A nanobody aimed at this site on the NlpC/P60 domain-containing protein from Aminobacterium sp. faces a chemically mixed surface. Leucine and phenylalanine side chains lie among arginines, lysines and acids, spread over helices and loops. The binder has to cover the greasy parts while finding partners for any polar groups it takes out of water.

Target sequence: MKIPKPNREEIVQRALSLVGAPSSFPRSEKSRDCMDLALFAYDYQMKRPDNNENPFLARSSMVKEFLRESRWKLVEAPLPGDALFFLVSTGWHFGIYVGNDRFVHAGNGAFTTSLLSRWRRYLRGCYSWR

Starting nanobody: QVQLQESGGGLVQAGGSLRLSCVASGRTLSNAPMVWFRQAPGKERKFVAAINRGVPNYAESVKGRFTISRDNAKNTVHLQMNSLKPEDTAVYYCHSYDFELSEGYWGKGTQVTVSS

Predicted structure:
């Protein structure tokens, strides 16, 4: 299925529309994870692996498939709509930059905004979808 | 599988109002955002409004004029469009995303034409 790639304004608005919704890992019917944020914000179609016994493996597989696209460009400073990858004590962490030093991510129990300046020590890459 | 059907479009004079509806059938999407997009001929699709768990957000060009609302019992989302301008003329598309299947769904669209 061919779906037009969302522009930066659309990605930001999609990401912001999730703020306040429940988040968790593993995800459930009532709560979503960081891949749900990514796939929704970029309007990306992906078949979820049938691996409900190991949600960490399923998520890892989805992340690898999502990032295999050769269209991601590493950038030094993010623009609104860019993907942010962080390395924290529990592994990697994903967010979407929405401007004004803020990004949307799966926070403690809900999708939320946080300040990139406060998370900079964990930041490992900013990526633009070309 | 989810199917989306828009209704309520039509021809209206500038300054007038229209109310769009989008009815979802199939899987329940009550925890998913419901989104309106619009596309004028020869132009790229633009975000209009979204509602997620009762919280709306709007494109700047429609703030204060358009109101999005959701009726989960009827699996329906509405877009109340007031103070319409010729620049609002477009096909309006309803969109949602099924997080269980990681699939997006689009309606066929409804034409809104605002005459000056």
């Amino acid at each position: 299925m061919k779906i037009p790639k969302p522009n930066r304004e659309e990605i930001v608005q999609r990401a912001l529309s999730l703020v306040g919704a429940p988040s968790s890992f593993p995800r459930s019917e009532k709560s979503r994870d960081c891949m749900d944020l990514a796939l929704f914000a970029y309007d990306y179609q992906m078949k979820r692996p049938d691996n409900n016994e190991n949600p960490f493996l399923a998520r890892s597989s989805m992340v690898k498939e999502f990032l295999r696209e050769s269209r991601w460009k590493l950038v030094e400073a993010p623009l609104p709509g860019d993907a942010l990858f962080f390395l924290v004590s529990t592994g990697w962490h994903f967010g979407i930059y929405v401007g004004n030093d803020r990004f949307v991510h799966a926070g403690n129990g809900a999708f939320t905004t946080s300040l990139l300046s406060r998370w900079r020590r964990y930041l490992r890459g900013c990526y633009s979808w070309r | 599988q989810v199917q989306l059907q828009e209704s309520g479009g039509g021809l209206v004079q500038a300054g007038g109002s229209l109310r769009l509806s989008c009815v979802a059938s199939g899987r329940t999407l009550s925890n998913a955002p419901m989104v309106w997009f619009r596309q004028a001929p020869g132009k790229e699709r633009k975000f209009v409004a979204a509602i997620n768990r009762g919280v709306p957000n709007y494109a700047e060009s429609v703030k204060g004029r358009f109101t999005i609302s959701r009726d989960n019992a009827k699996n329906t989302v509405h877009l109340q469009m007031n103070s319409l301008k010729p620049e609002d003329t477009a096909v309006y598309y309803c969109h949602s995303y099924d997080f269980e299947l990681s699939e997006g769904y689009w309606g066929k669209g409804t034409q809104v034409t605002v005459s000056s």

Residues are numbered sequentially along each chain, not by an antibody scheme. Every structure and outcome here is a computational prediction, and none has been checked by experiment. Each variant is compared with its parent, the best design up to that point, and mutations always refer to the binder.

## Variant 1: F99K

F99K is predicted to bind far worse than the starting design. In the parent, CDR3's Phe99 rests against the target's Arg32, Asp36 and Phe40, while its backbone hydrogen-bonds to Arg27. With lysine, the complex has no reliable predicted arrangement. Lysine could in principle pair with Asp36, but it gives up a broad ring and brings positive charge near two arginines.

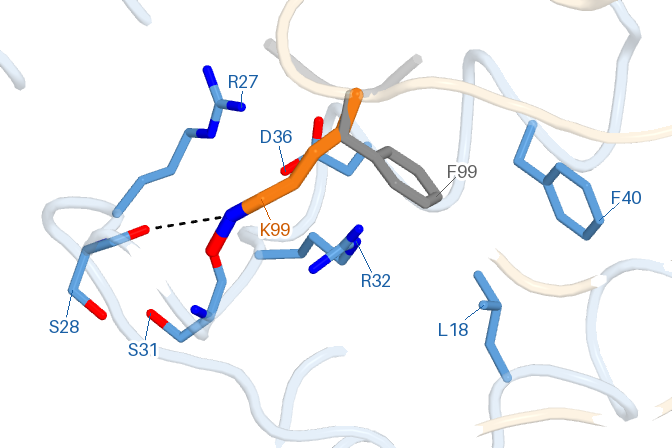
F99K near the target's Arg27, Arg32, Asp36 and Phe40, with the old side chain in gray, the new one in orange and target residues in blue. The close-ups each come from a single predicted structure, whose polar contacts are dashed; only those that persist from model to model count as bonds in the text.

## Variant 2: P33L and F99D

Combining P33L with F99D ranks far worse. The parent's Pro33, in CDR1, touches the target's Leu18 and Phe40, and leucine keeps that position nonpolar. Aspartate at 99 replaces the ring with a short acid close to the target's Asp36. That seems the harsher change, but the binder's placement becomes uncertain and the two effects cannot be separated.

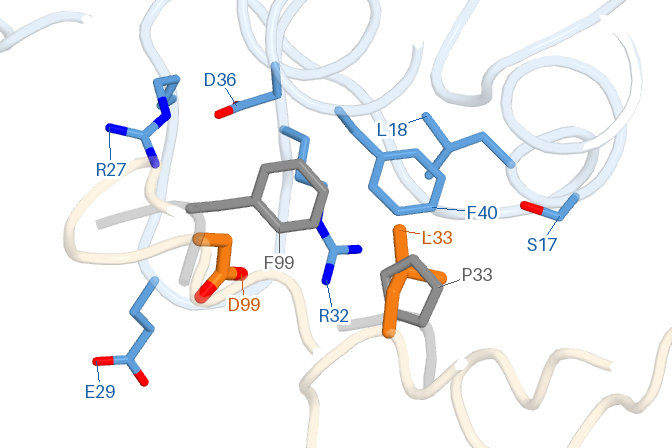
P33L and F99D with the target's Leu18, Arg27, Arg32, Asp36 and Phe40.

## Variant 3: F99L

Predicted binding is much weaker with F99L, and no dependable binding geometry emerges. Leucine is hydrophobic and uncharged, so grease alone appears insufficient here. A flat aromatic ring can lie against the target's Arg32 and Phe40 in a way that a smaller, branched side chain probably cannot.

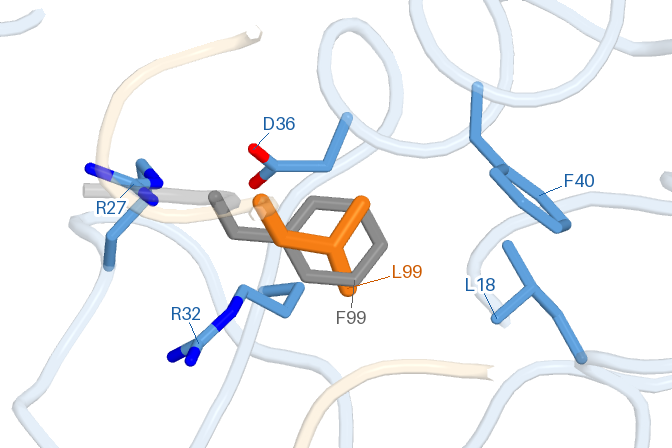
F99L beside the target's Leu18, Arg32, Asp36 and Phe40.

## Variant 4: G104K

G104K is computed to be strongly unfavorable. The parent's Gly104, late in CDR3, hydrogen-bonds through its backbone to the target's Gln45; the variant cannot be placed with confidence. Glycine fits tight spaces and allows backbone angles that other residues resist, and lysine may forfeit either advantage.

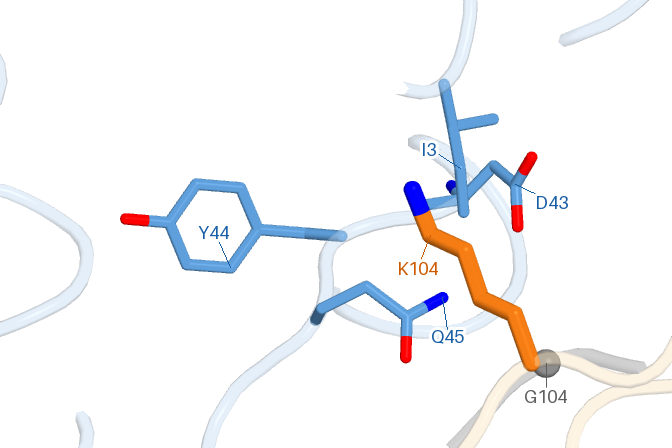
G104K laid onto the parent's pose, near the target's Asp43, Tyr44 and Gln45.

## Variant 5: N57L and F99N

The pair N57L and F99N ranks well below the parent. Asn57 in CDR2 hydrogen-bonds to the target's Gln13, which a leucine side chain cannot do, while asparagine at 99 offers a small amide in place of the ring. Either loss could explain why the predicted complex is no longer well defined.

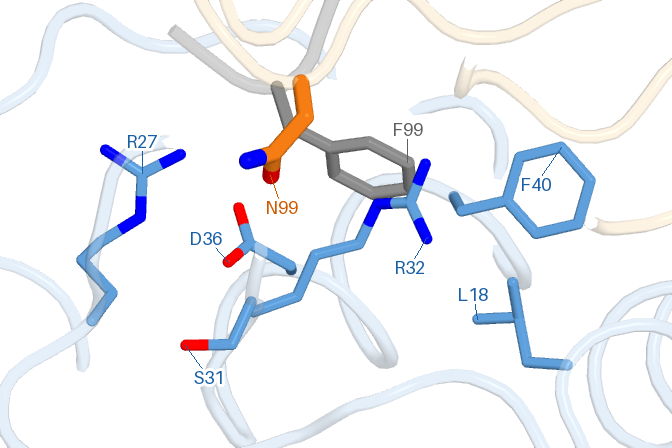
F99N, one of the two mutations, near the target's Arg27, Arg32, Asp36 and Phe40.

## Variant 6: G104N

With G104N, the nanobody is predicted to bind much worse. The parent's backbone bond to the target's Gln45 gives way to an uncertain interface. Asparagine is neutral and fairly tolerant of glycine-like backbone angles, so the trouble may lie in having a side chain here at all.

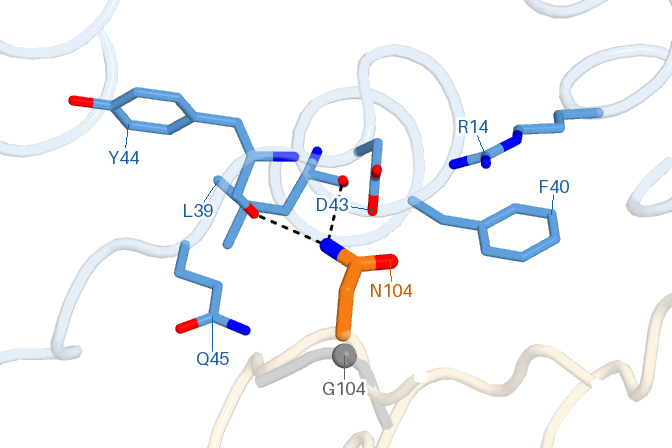
G104N with the target's Arg14, Asp43, Tyr44 and Gln45.

## Variant 7: N31I and Y97R

Together, N31I and Y97R make predicted binding far weaker. Asn31 in CDR1 only grazes the target's Glu29 and Lys30. Tyr97 in CDR3 does more, lying against the target's Leu39 and Phe40 and hydrogen-bonding to the Tyr44 backbone. Putting a charge on that nonpolar patch is the likelier cause, although the variant yields no trustworthy structure and neither mutation is tested alone.

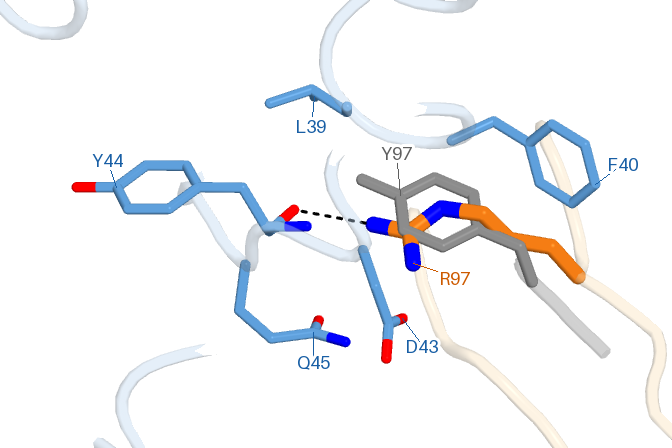
The Y97R mutation of this pair, near the target's Leu39, Phe40 and Tyr44.

## Variant 8: R53L

R53L ranks far better than the starting design. In CDR2, Arg53 lies against the target's Ala21 and Pro22, neither of which offers a partner for its charge. Leucine keeps the Pro22 contact, and new ones appear elsewhere: the binder's Val35 meets the target's Phe40, Phe47 meets Ser17, and Asn52 meets Leu18.

A compact nonpolar residue plausibly suits this loop better and lets the surrounding surface settle closer. This variant becomes the parent.

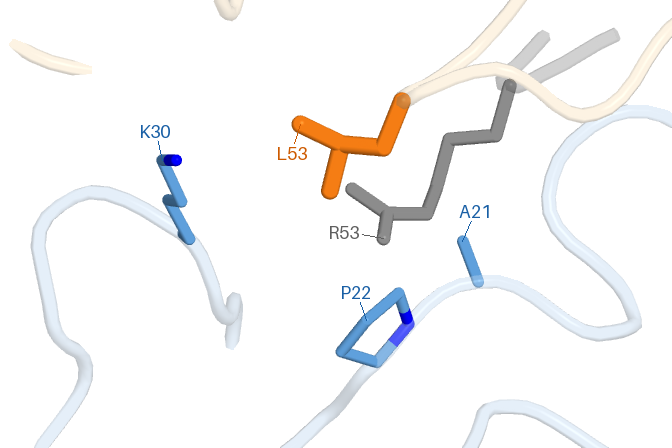
R53L next to the target's Ala21, Pro22 and Lys30.

## Variant 9: L101D and G104D

Adding L101D and G104D is computed to be highly unfavorable. In the new parent, these CDR3 residues make only glancing contact, Leu101 with the target's Met46 and Gly104 with Asp43. The variant's position on the target is unresolved. Repulsion from Asp43 is possible, as is disruption of a loop that already carries two glutamates.

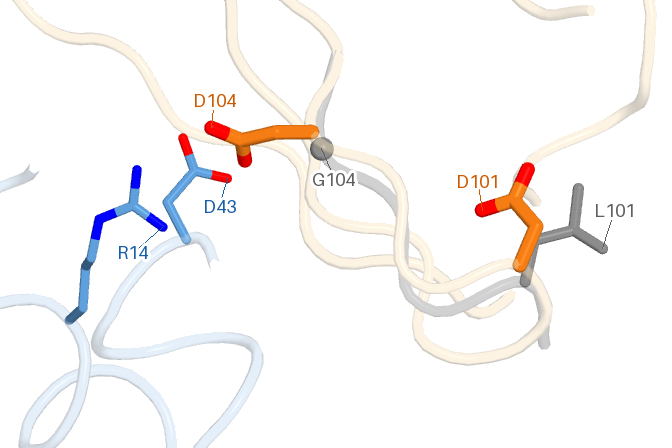
L101D and G104D laid onto the parent's pose, with the target's Arg14 and Asp43.

## Variant 10: L53W and F99K

L53W with F99K is predicted to bind far worse, leaving no credible docking arrangement. Tryptophan adds bulk where Leu53 meets the target's Pro22, and lysine again removes the ring beside Arg32, Asp36 and Phe40. Since F99K alone was very costly in the starting design, this says little about tryptophan at 53.

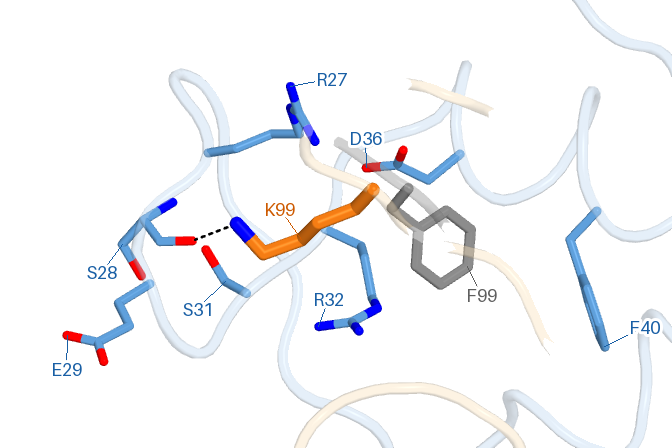
F99K, one half of this variant, with the target's Arg27, Arg32, Asp36 and Phe40.

## Variant 11: H95Q and Y97I

The ranking is much worse for H95Q plus Y97I. At the base of CDR3, the parent's His95 touches and hydrogen-bonds to the target's Arg14, while Tyr97 spans Leu39, Phe40 and Asp43 and bonds to the Tyr44 backbone. Glutamine stays polar and isoleucine is nonpolar, but both rings and the tyrosine hydroxyl are gone. Shape may matter here, though the ill-defined complex cannot show which loss counts more.

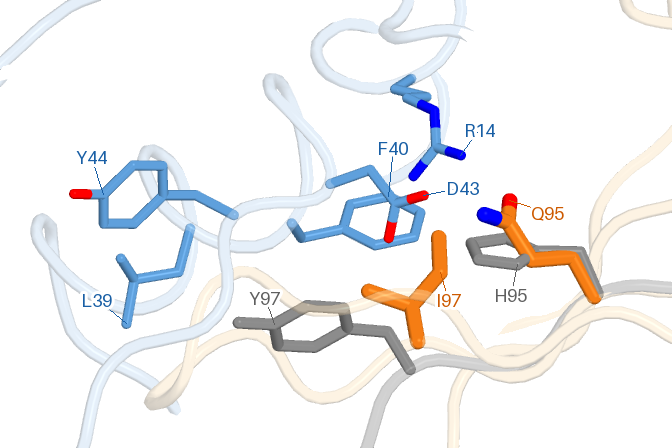
H95Q and Y97I laid onto the parent's pose, near the target's Arg14, Leu39, Phe40 and Tyr44.

## Variant 12: G104Y

G104Y sharply weakens predicted binding. Gly104 merely brushes the target's Asp43, and tyrosine leaves the binder without a convincing placement. Basic, neutral polar and aromatic replacements have now each fared badly on their own, which points to limited space or loop conformation more than to any one chemistry.

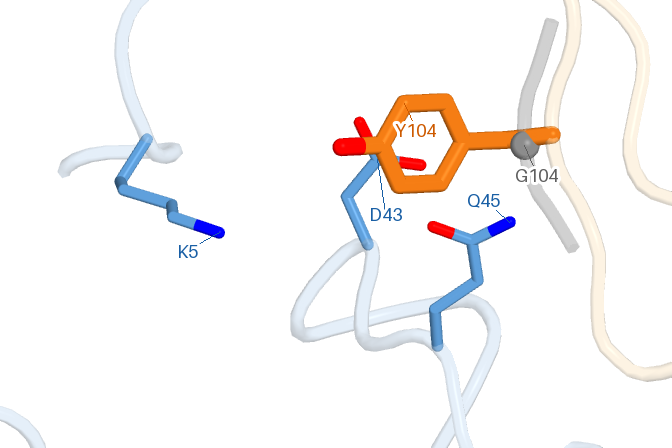
G104Y near the target's Lys5, Asp43 and Gln45.

## Variant 13: E103D

E103D ranks far worse than the parent. Glu103 in CDR3 lies against the target's Gln45, and aspartate keeps the charge while shortening the side chain by one carbon. Lost reach or altered loop shape might explain why the prediction turns unreliable, but that contact hardly accounts for so large an effect.

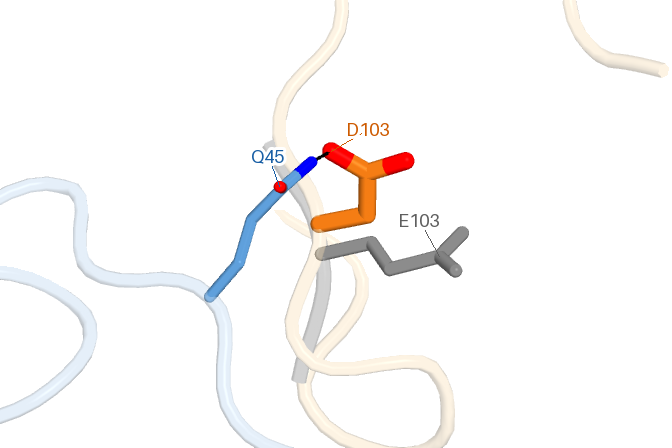
E103D beside the target's Gln45.

## Variant 14: F99E and L101M

The combination of F99E and L101M is computed to be very unfavorable, with no settled mode of binding. Methionine is a mild substitute for Leu101, which scarcely reaches the target's Met46. Glutamate might pair with the target's Arg32, but it also approaches Asp36 and cannot cover Phe40 as a ring does. Losing Phe99 is the probable cause, though it is not isolated here.

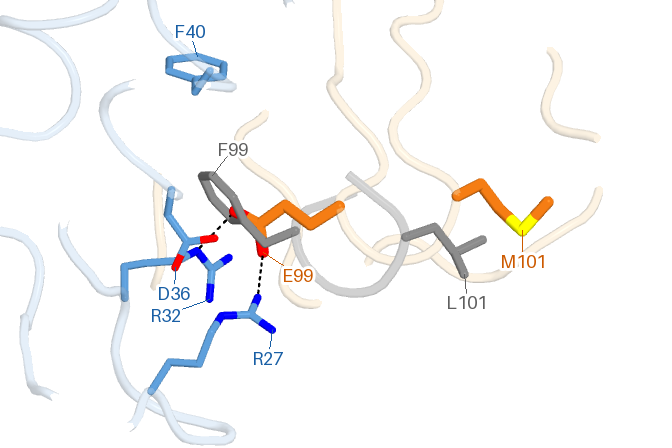
F99E and L101M, shown with the target's Arg27, Arg32, Asp36 and Phe40.

## Variant 15: P33L and N52Y

Predicted binding is stronger with P33L and N52Y. Leu33 keeps proline's contact with the target's Phe40. In CDR2, Asn52 had touched the target's Leu18 and bonded to the Ser17 backbone; tyrosine instead reaches Ala21 and Arg32 and hydrogen-bonds to the latter. Its ring and hydroxyl seem well matched to that partly polar surface.

Elsewhere, the binder's Val55 gains contact with the target's Gly20, Phe99 with Leu18, and Asn57 bonds to the Val19 backbone. The binder also loses Val35's contact with Phe40 and the hydrogen bonds from Asn31 to the Glu29 backbone and from His95 to Arg14.

Both mutations are carried forward, and neither can take sole credit. Leucine's acceptance here does suggest that F99D was the main liability in variant 2.

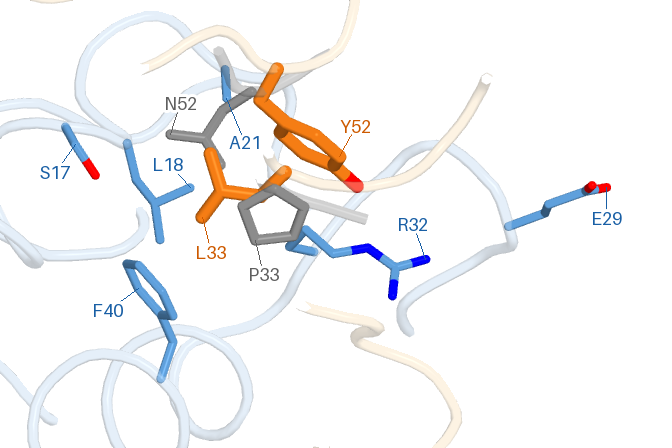
P33L and N52Y among the target's Ser17, Leu18, Ala21, Arg32 and Phe40.

## Variant 16: A50E and N57Y

A50E together with N57Y is predicted to bind much worse. Ala50 in CDR2 sits at the edge of contact with the target's Ser17, while Asn57 now touches Ser17 and hydrogen-bonds to the backbone of Ser17 and Val19. Glutamate may bury a charge, and tyrosine may be too long to preserve those bonds. The modelled complex is too uncertain to tell.

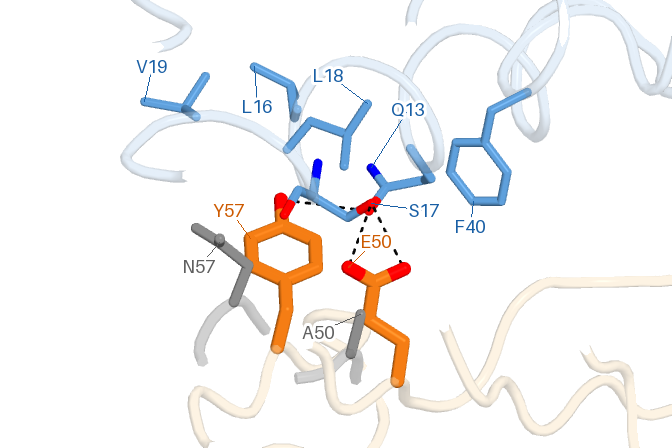
A50E and N57Y near the target's Gln13, Ser17, Leu18 and Val19.

## Variant 17: G54A

G54A ranks better than its parent. Neither glycine nor alanine at this CDR2 position makes a lasting contact with the target, so the effect appears indirect. The binder's Leu33 gains contact with the target's Leu18, and Tyr52 reaches Pro22 and hydrogen-bonds to the Lys30 backbone. Alanine may restrict the loop to a shape that presents its neighbors well. The mutation is kept.

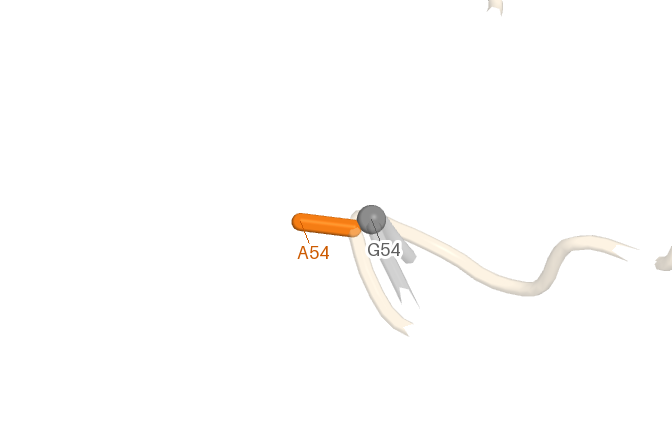
G54A, with no target residue close enough to be drawn.

## What this target asks of a binder

The best design overall is variant 17, carrying P33L, N52Y, R53L and G54A. It ranks far better than the start, and its interface is predicted with confidence.

Final nanobody: QVQLQESGGGLVQAGGSLRLSCVASGRTLSNALMVWFRQAPGKERKFVAAIYLAVPNYAESVKGRFTISRDNAKNTVHLQMNSLKPEDTAVYYCHSYDFELSEGYWGKGTQVTVSS

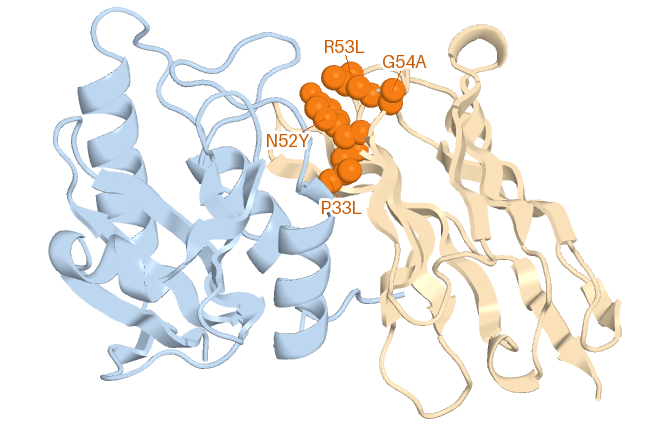
The final complex, with the target in pale blue, the binder in pale orange and side chains that differ from the start as orange spheres.

The predictions favor nonpolar cover for the target's Leu18 and Phe40, supplied by the binder's Leu33, Tyr97 and Phe99. Every variant that replaces either aromatic ranks far worse, with the clearest evidence at 99, where even leucine falls short.

Along the target's loop from Gly20 to Pro22, they favor an uncharged CDR2: leucine at 53, alanine at 54 behind the contacts, and Tyr52 extending to Lys30 and Arg32. The binder's Asn57 provides a short amide for hydrogen bonds to the target's backbone.

Charges sit where they have partners. The binder's Glu100 pairs with the target's Arg27 and Arg32, and framework Arg45 and Lys46 pair with Glu10 and Glu9, although these positions were never varied.

The changes to avoid, by these predictions, are losing the CDR3 rings, placing charge against nonpolar patches, shortening Glu103 and giving Gly104 a larger residue.